# Mutating a minibinder against nitroreductase

The target is a nitroreductase from Actinomycetota.

Target sequence: MADAHTFLYRKTGGRIGARVPGGRGRMLLLDHVGAKSGTLRTSPLLYVPDGDNLVLVASKGGFPKNPAWFHNLKANPETYVQVDDERRRVHTRLATATERPRLWDLAVTVWPGYEDYRRRTDREIPLVVLEPA

Starting binder sequence: ERLTLSVYRERIDGILFVVIDVPGTLEEFRRIVRKVLRRVRRRADPDSVLEVYYSQIEDFLYFTVMGRDKDGKEFVVSISLAQNEDFTPEEQ

Modelled complex:
Amino acid sequence: MADAHTFLYRKTGGRIGARVPGGRGRMLLLDHVGAKSGTLRTSPLLYVPDGDNLVLVASKGGFPKNPAWFHNLKANPETYVQVDDERRRVHTRLATATERPRLWDLAVTVWPGYEDYRRRTDREIPLVVLEPA
Amino acid sequence: ERLTLSVYRERIDGILFVVIDVPGTLEEFRRIVRKVLRRVRRRADPDSVLEVYYSQIEDFLYFTVMGRDKDGKEFVVSISLAQNEDFTPEEQ
């Protein structure tokens, strides 16, 4: 059973489930395959637009460990996302050190809470770039 | 500028979707959830089963209740809050 958020997002083409409370950002649905289990999972995640690319922040609410989807994407970087009513194939990669400062600033404009998350953890929060495939 | 409660309604494939964005605190979110549950219980078909879900995505908390009203029509109510603390559901 998909969780209620994913169900609502899929059923409505994102009309419900893509909006973030407070109106600042939007969510996508990320397909990712469990690195060990091989199980396909779908996770709703806030994304940061950057031209033709989308950026995900592996913050897990400031928790000190990276989220499972980050590890799954490292193992299997080709996947699909749903953005509103559109399914897209993407190639995922870690942001380079050169682009990271710019992408972090963009992420904070989408959700200022990312600065609070950064303060809670000693780990550098990964930024994952989703490129059109 | 002060944020206000946002409510969106849309019927899709015969299902009524109601989305409530709570602009305030976790305590206000809990109050709205309780108010919605009371209203839903009065309007729901007493023979139907209400499905209740909680989730947290980043700092965004979601409470969803789904069911069927007394006219047999399906509904989904989703209540959300942007906040940075872990959510522990109250007893329902």

All structures and outcomes described here are computed predictions, and none comes from an experiment.

## S55E

What happens when Ser55, in the binder's third strand, becomes glutamate? Predicted binding is much stronger, and S55E is kept.

Serine makes no lasting contact, whereas glutamate rests against target Ala4 and hydrogen-bonds to the backbone of Ala4 and His5. Backbone NH groups near the start of a helix are good partners for a carboxylate, which probably outweighs repulsion from nearby target Asp3. Elsewhere, binder Asp59 gains a hydrogen bond to target Trp111, while contacts with target Leu46 and Arg120 are lost.

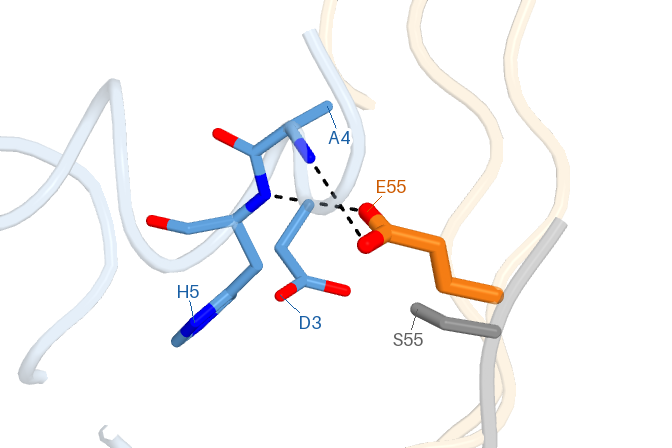
S55E, with the old side chain in gray, the new one in orange, and target Asp3, Ala4 and His5 in blue. Dashes in these pictures mark polar contacts in a single prediction; the text follows the consensus of the predictions, so the two can differ.

## E55Y

How does tyrosine compare at the same position? The modelled interface deteriorates sharply, so Glu55 stays.

Tyrosine touches target His5 and hydrogen-bonds to it, but gives up glutamate's hold on the backbone of Ala4 and His5. This suggests that the site rewards a well-placed carboxylate more than added bulk.

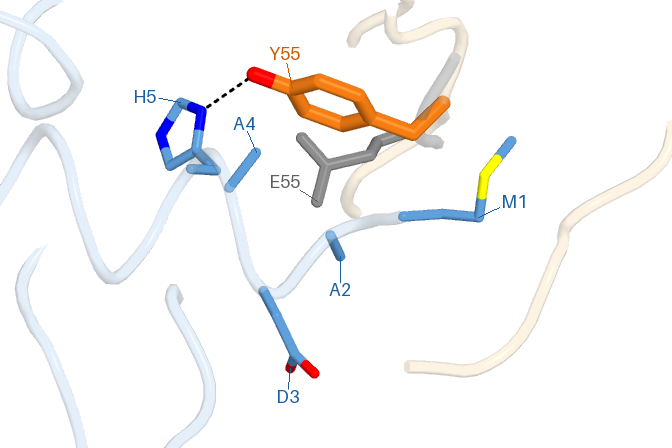
E55Y beside target residues Met1 through His5.

## E51Q

Does it matter if Glu51, also in the binder's third strand, becomes neutral glutamine? Predicted binding is essentially unchanged, and the mutation is left out. Neither side chain keeps in contact with the target, so the charge appears to matter little here.

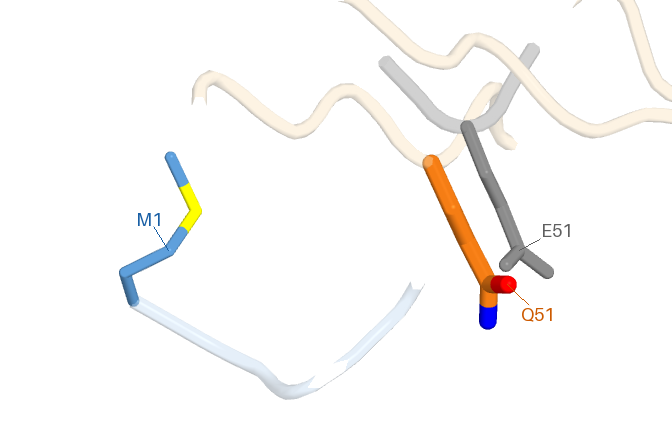
E51Q with target Met1.

## Y8R

What does arginine do in place of Tyr8, in the binder's first strand? The modelled interface improves, and Y8R joins S55E in the best design so far.

The local contacts do not explain this gain. Tyrosine lies against target Ile16, while arginine loses that contact and sits near another positive charge, target Arg19. Elsewhere, binder Glu58 gains a hydrogen bond to the backbone of target Leu46, so the benefit may be indirect.

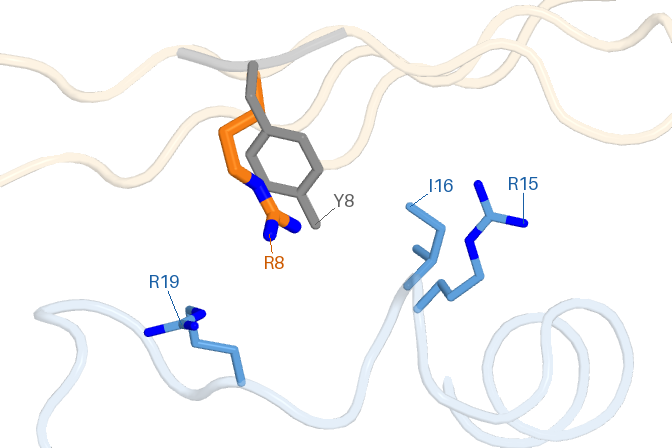
Y8R near target Arg15, Ile16 and Arg19.

## S80L

How does the binder's fifth strand respond to leucine in place of Ser80? Predicted binding becomes much weaker, and serine is retained.

Both residues touch target Pro21, so the larger side chain finds no new partner. Despite some gains elsewhere, binder Ala82 loses target Trp111, and binder Met66 loses target Leu8. Leucine may be too bulky for a strand that passes so close to the proline.

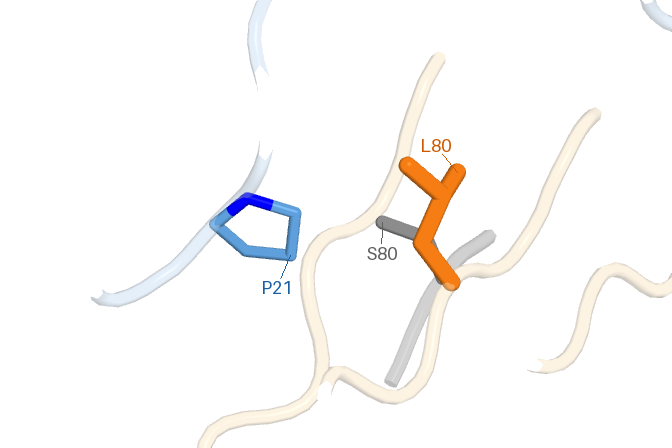
S80L beside target Pro21.

## Y62W

What if Tyr62, in the binder's fourth strand, becomes tryptophan? The modelled interface deteriorates, and the candidate is set aside.

Tryptophan preserves the contact with target His5 and also reaches Gly17. Meanwhile, binder Tyr53 picks up target Ala2, and binder Met66 loses target Met1. The larger ring may disturb the fit around the target's N-terminus.

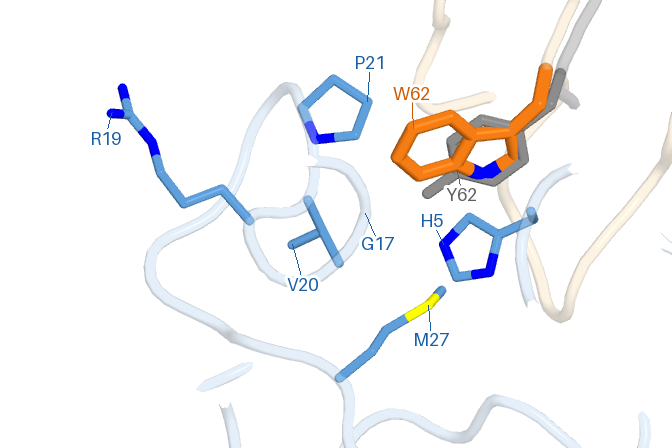
Y62W among target His5, Gly17, Arg19, Val20, Pro21 and Met27.

## D86G

What follows when Asp86, in a loop near the binder's C-terminus, becomes glycine? The modelled interface is about as good as before, and D86G is not adopted. Neither residue engages the target. Binder Tyr53 and Met66 both lose touch with target Met1, which suggests those contacts count for little.

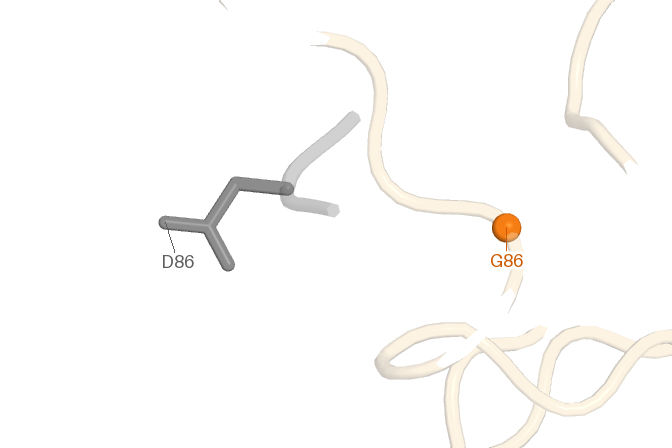
D86G, with the old binder laid onto the new pose and no target residue close enough to draw.

## L81F

Does phenylalanine in place of binder Leu81, in the fifth strand, make a difference? Predicted binding stays level, so leucine remains. Each side chain only grazes target Pro21. Neighbors along a strand point in opposite directions, which may explain why position 81 accepts bulk when position 80 does not.

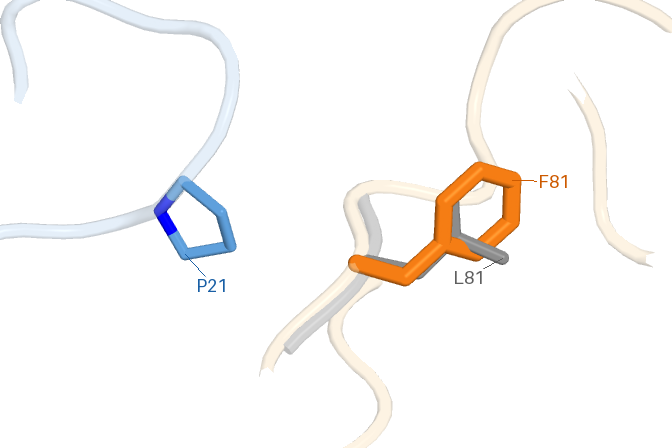
L81F near target Pro21.

## E55D/T64I/N84E

What comes of giving the binder aspartate for Glu55, isoleucine for Thr64 in the fourth strand, and glutamate for loop residue Asn84? Predicted binding is far weaker, and none of the three is kept.

This candidate cannot be placed reliably on the target, so its contacts are unknown. Beforehand, binder Glu55 bonds to the target backbone, binder Thr64 brushes target Ala4 and Leu8, and binder Asn84 meets target Tyr117. Aspartate may be too short to reproduce glutamate's bonds, but any of the mutations could be responsible.

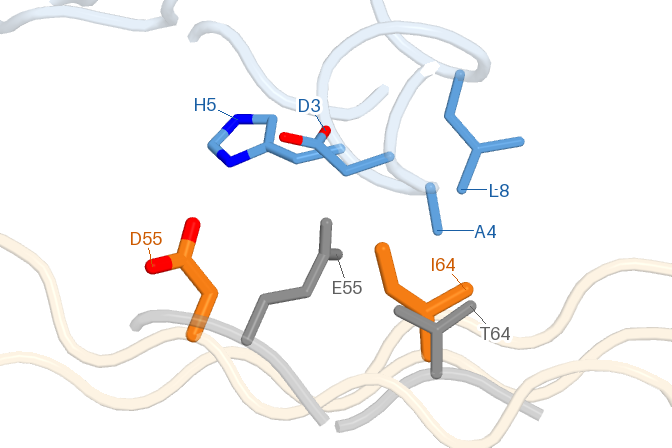
E55D and T64I with target Asp3, Ala4, His5 and Leu8.

## F87E

How about glutamate for Phe87, in the binder's C-terminal loop? There is little change in predicted binding, and the best design so far stands. The chemical difference is large, but neither residue has a stable partner on the target, which probably explains the indifference.

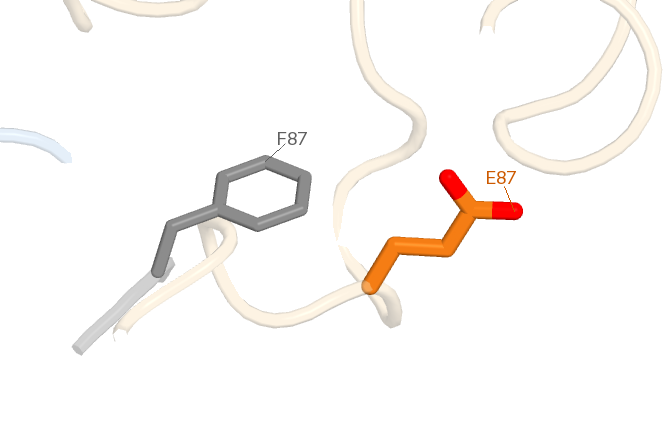
F87E, with the old binder overlaid on the new pose and no target residue near enough to show.

## E10Y/E58F/F60W

What happens with three aromatic mutations in the binder, at Glu10 in the first strand, Glu58 in a loop and Phe60 in the fourth strand? The modelled interface deteriorates greatly, and all three are dropped.

Binder Tyr10 lies against target Arg15 and Ile16 but cannot form glutamate's salt bridge to Arg15. Binder Phe58 reaches target Leu46, Trp111, Tyr114 and Tyr117, at the cost of the hydrogen bond to the Leu46 backbone. Binder Trp60 keeps target Val20, Pro21 and Met27 but loses Trp111, and the binder shifts position. The new ring contacts apparently fail to repay the losses, though the individual effects cannot be separated.

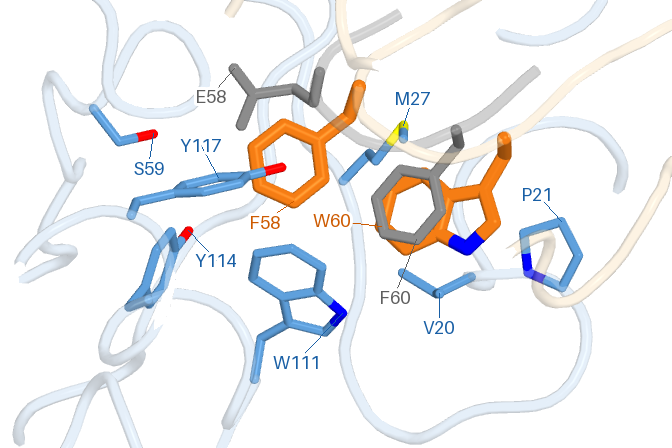
E58F and F60W with target Val20, Pro21, Met27, Ser59, Trp111, Tyr114 and Tyr117.

## V19W

How does tryptophan fare in place of Val19, in the binder's second strand? It makes predicted binding much weaker, so valine stays.

Valine touches only target Ile16. Tryptophan adds target Arg15 and Arg19, including a hydrogen bond to the Arg15 backbone. However, the binder moves: its Glu10 loses the salt bridge, its Ile12 leaves target Thr12, and its Asp21 leaves target Pro21. The large ring seems to win its own contacts at its neighbors' expense.

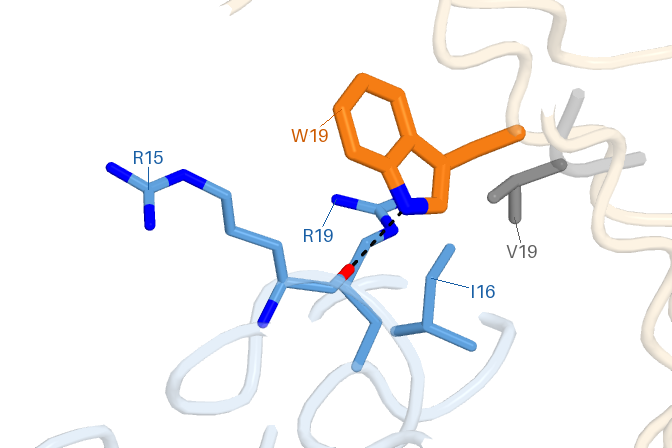
V19W with target Arg15, Ile16 and Arg19.

## M66Y

What if Met66, in the binder's fourth strand, becomes tyrosine? Predicted binding is weaker, and methionine is retained.

Methionine nestles against target Met1 and Leu8, while tyrosine finds no consistent partner. Since Met1 contacts disappear harmlessly in other candidates, Leu8 is the likelier loss. A flexible, nonpolar chain probably follows this helix surface better than a rigid ring.

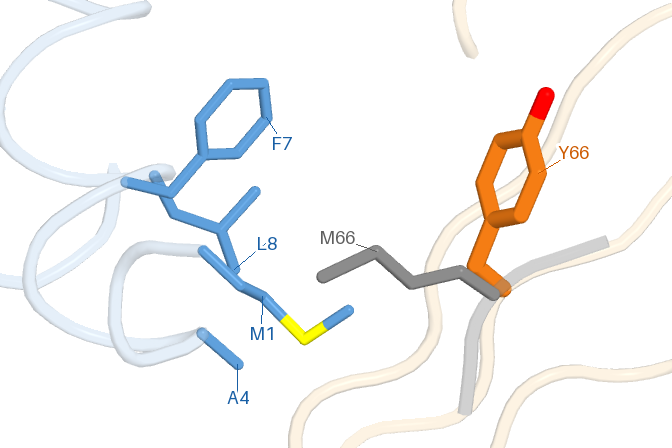
M66Y with target Met1, Ala4, Phe7 and Leu8.

## F60L

What is the effect of leucine in place of binder Phe60? The modelled interface deteriorates markedly, and F60L is rejected.

Phenylalanine spans a hydrophobic patch of target Val20, Pro21, Met27 and Trp111, but leucine reaches only the first two. The binder settles differently, and its Glu58 and Asp59 lose their hydrogen bonds to target Leu46 and Trp111, respectively. The ring appears both to fill the patch and to position the adjoining loop.

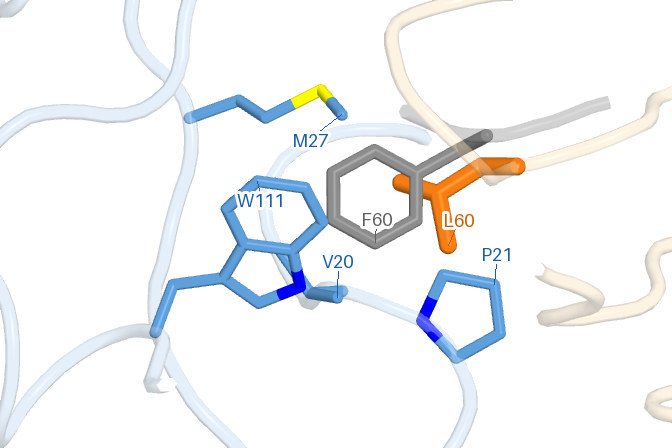
F60L with target Val20, Pro21, Met27 and Trp111.

## E10W/E58V/L81Y

How does the binder do with tryptophan at 10, valine at 58 and tyrosine at 81? Predicted binding is far weaker, and the set is discarded.

Binder Trp10 trades the salt bridge for surface contact with target Arg15 and Ile16. Binder Val58 merely skims target Trp111 and Tyr117, whereas glutamate touches Met27 and Leu45 and bonds to the Leu46 backbone. Binder Tyr81, like leucine, hardly meets target Pro21. The lost polar interactions are plausible causes, although neither is isolated.

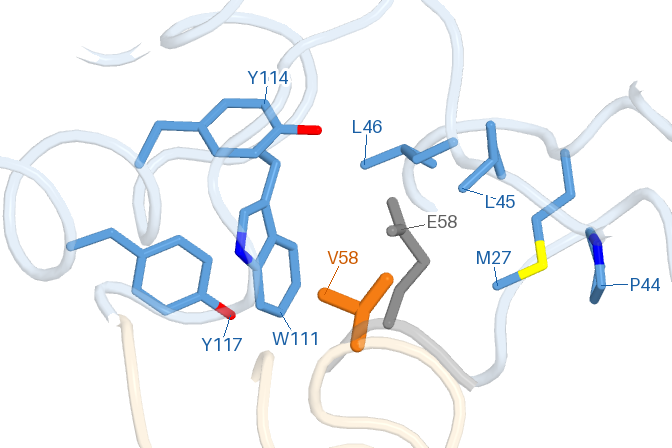
E58V with target Met27, Pro44, Leu45, Leu46, Trp111, Tyr114 and Tyr117.

## R8T/E10K/F17L

What results from threonine at 8 and lysine at 10 in the binder's first strand, with leucine at 17 in its second? The modelled interface deteriorates substantially, so nothing is carried forward.

Binder Thr8 removes a positive charge from beside target Arg19 but makes no lasting contact. Binder Lys10 forfeits the salt bridge to target Arg15, although binder Asp13 now forms one. Binder Leu17 keeps target Ile16 but loses Thr12. Both the charge reversal and the missing ring may contribute.

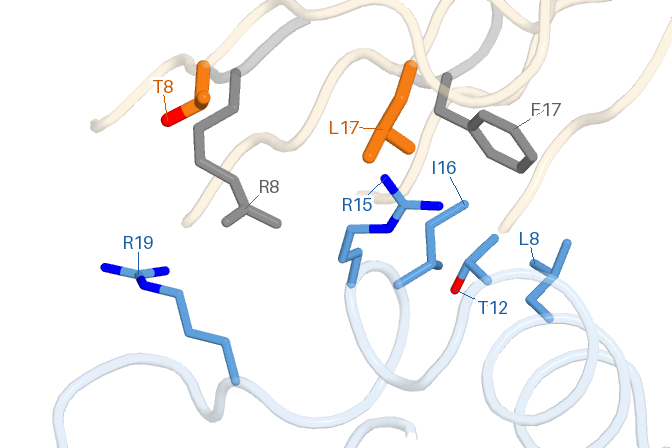
F17L and R8T with target Leu8, Thr12, Arg15, Ile16 and Arg19.

## E58K

What does changing only binder Glu58 to lysine do? Much weaker predicted binding follows, and lysine is not kept.

Lysine touches target Leu46 and Tyr114 and hydrogen-bonds to Ser59, but leaves Met27, Leu45 and the bond to the Leu46 backbone. A likely reason is that the backbone needs a hydrogen-bond acceptor here, and lysine's side chain can only donate.

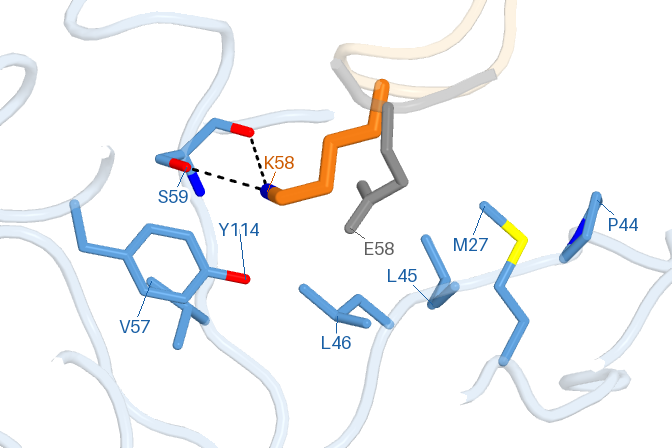
E58K with target Met27, Pro44, Leu45, Leu46, Val57, Ser59 and Tyr114.

## F17Y/E58Q/Y62F

What happens when the binder takes tyrosine at 17, glutamine at 58 and phenylalanine at 62? The modelled interface improves, making this the best design so far.

Binder Tyr17 retains phenylalanine's contacts with target Thr12 and Ile16. Binder Gln58 gives up target Met27 but keeps Leu45 and the Leu46 backbone bond, suggesting that a neutral acceptor suffices. Binder Phe62, lacking tyrosine's hydroxyl, touches target Met27 as well as His5. That nonpolar contact may help, but no single mutation can take the credit.

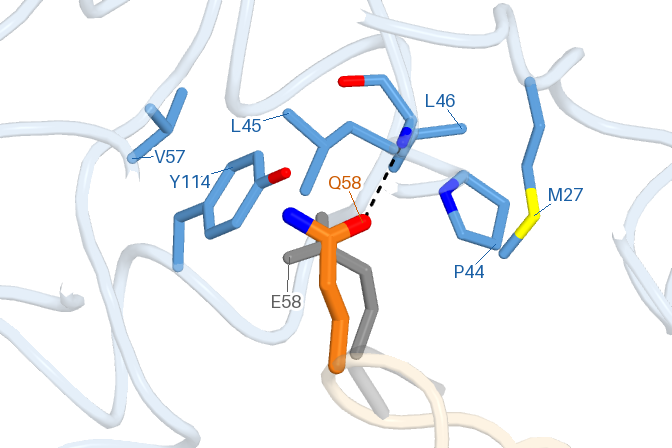
E58Q with target Met27, Pro44, Leu45, Leu46, Val57 and Tyr114.

## Y53F

Does removing the hydroxyl from Tyr53, in the binder's third strand, change anything? Predicted binding holds about steady, and tyrosine stays. Both rings rest against target Met1 and Ala4, so the hydroxyl seems dispensable.

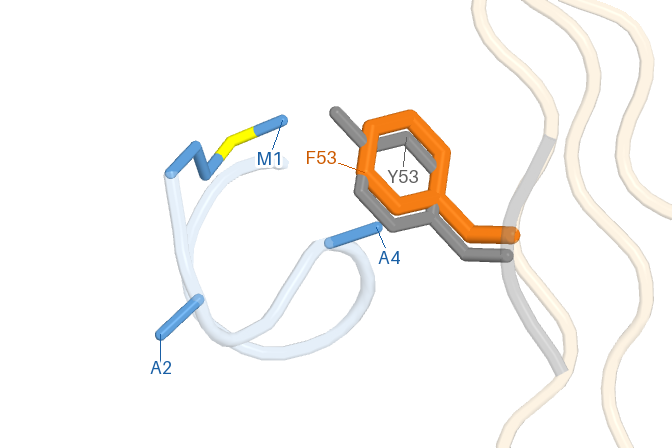
Y53F with target Met1, Ala2 and Ala4.

## Y8R/F17Y/S55E/E58Q/Y62F

The best design overall carries these five mutations. Its predicted binding is much stronger than that of the starting binder, and its interface is modelled with confidence.

Final binder sequence: ERLTLSVRRERIDGILYVVIDVPGTLEEFRRIVRKVLRRVRRRADPDSVLEVYYEQIQDFLFFTVMGRDKDGKEFVVSISLAQNEDFTPEEQ

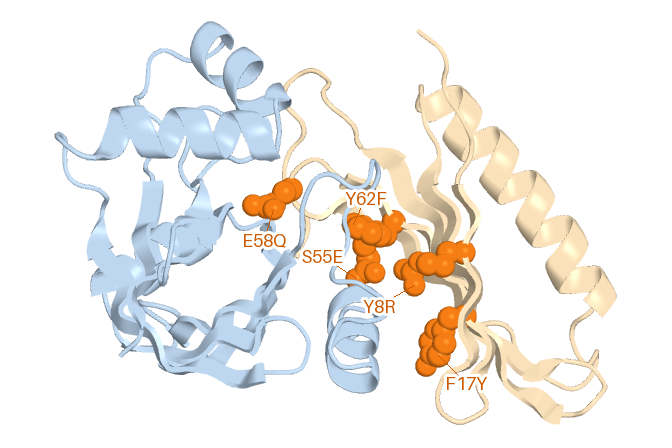
The whole final complex, with the target in pale blue, the binder in pale orange and side chains that differ from the start as orange spheres.

What, then, does this target want from a binder? The predictions favor hydrogen-bond acceptors that reach its backbone: glutamate at binder position 55 for target Ala4 and His5, and glutamine or glutamate at 58 for target Leu46. They also favor phenylalanine at binder position 60, spanning target Val20, Pro21, Met27 and Trp111. Next to it, binder Asp59 bonds to target Trp111 and Tyr117, though no candidate tests its importance.

Around this core, the preferred binder has a small residue at 80, a flexible nonpolar one at 66, and single aromatic rings at 17 and 62. Glutamate at 10 pairs with target Arg15, although the evidence for positions 10 and 17 comes only from combined mutations. Arginine is favored over tyrosine at binder position 8 for reasons that remain unclear.

The predictions argue against tryptophan at binder positions 19 and 62, tyrosine at 55 and 66, leucine at 60 and 80, and lysine at 58. Added contacts tend not to help the modelled interface when they displace the binder or break its hydrogen bonds to the target backbone.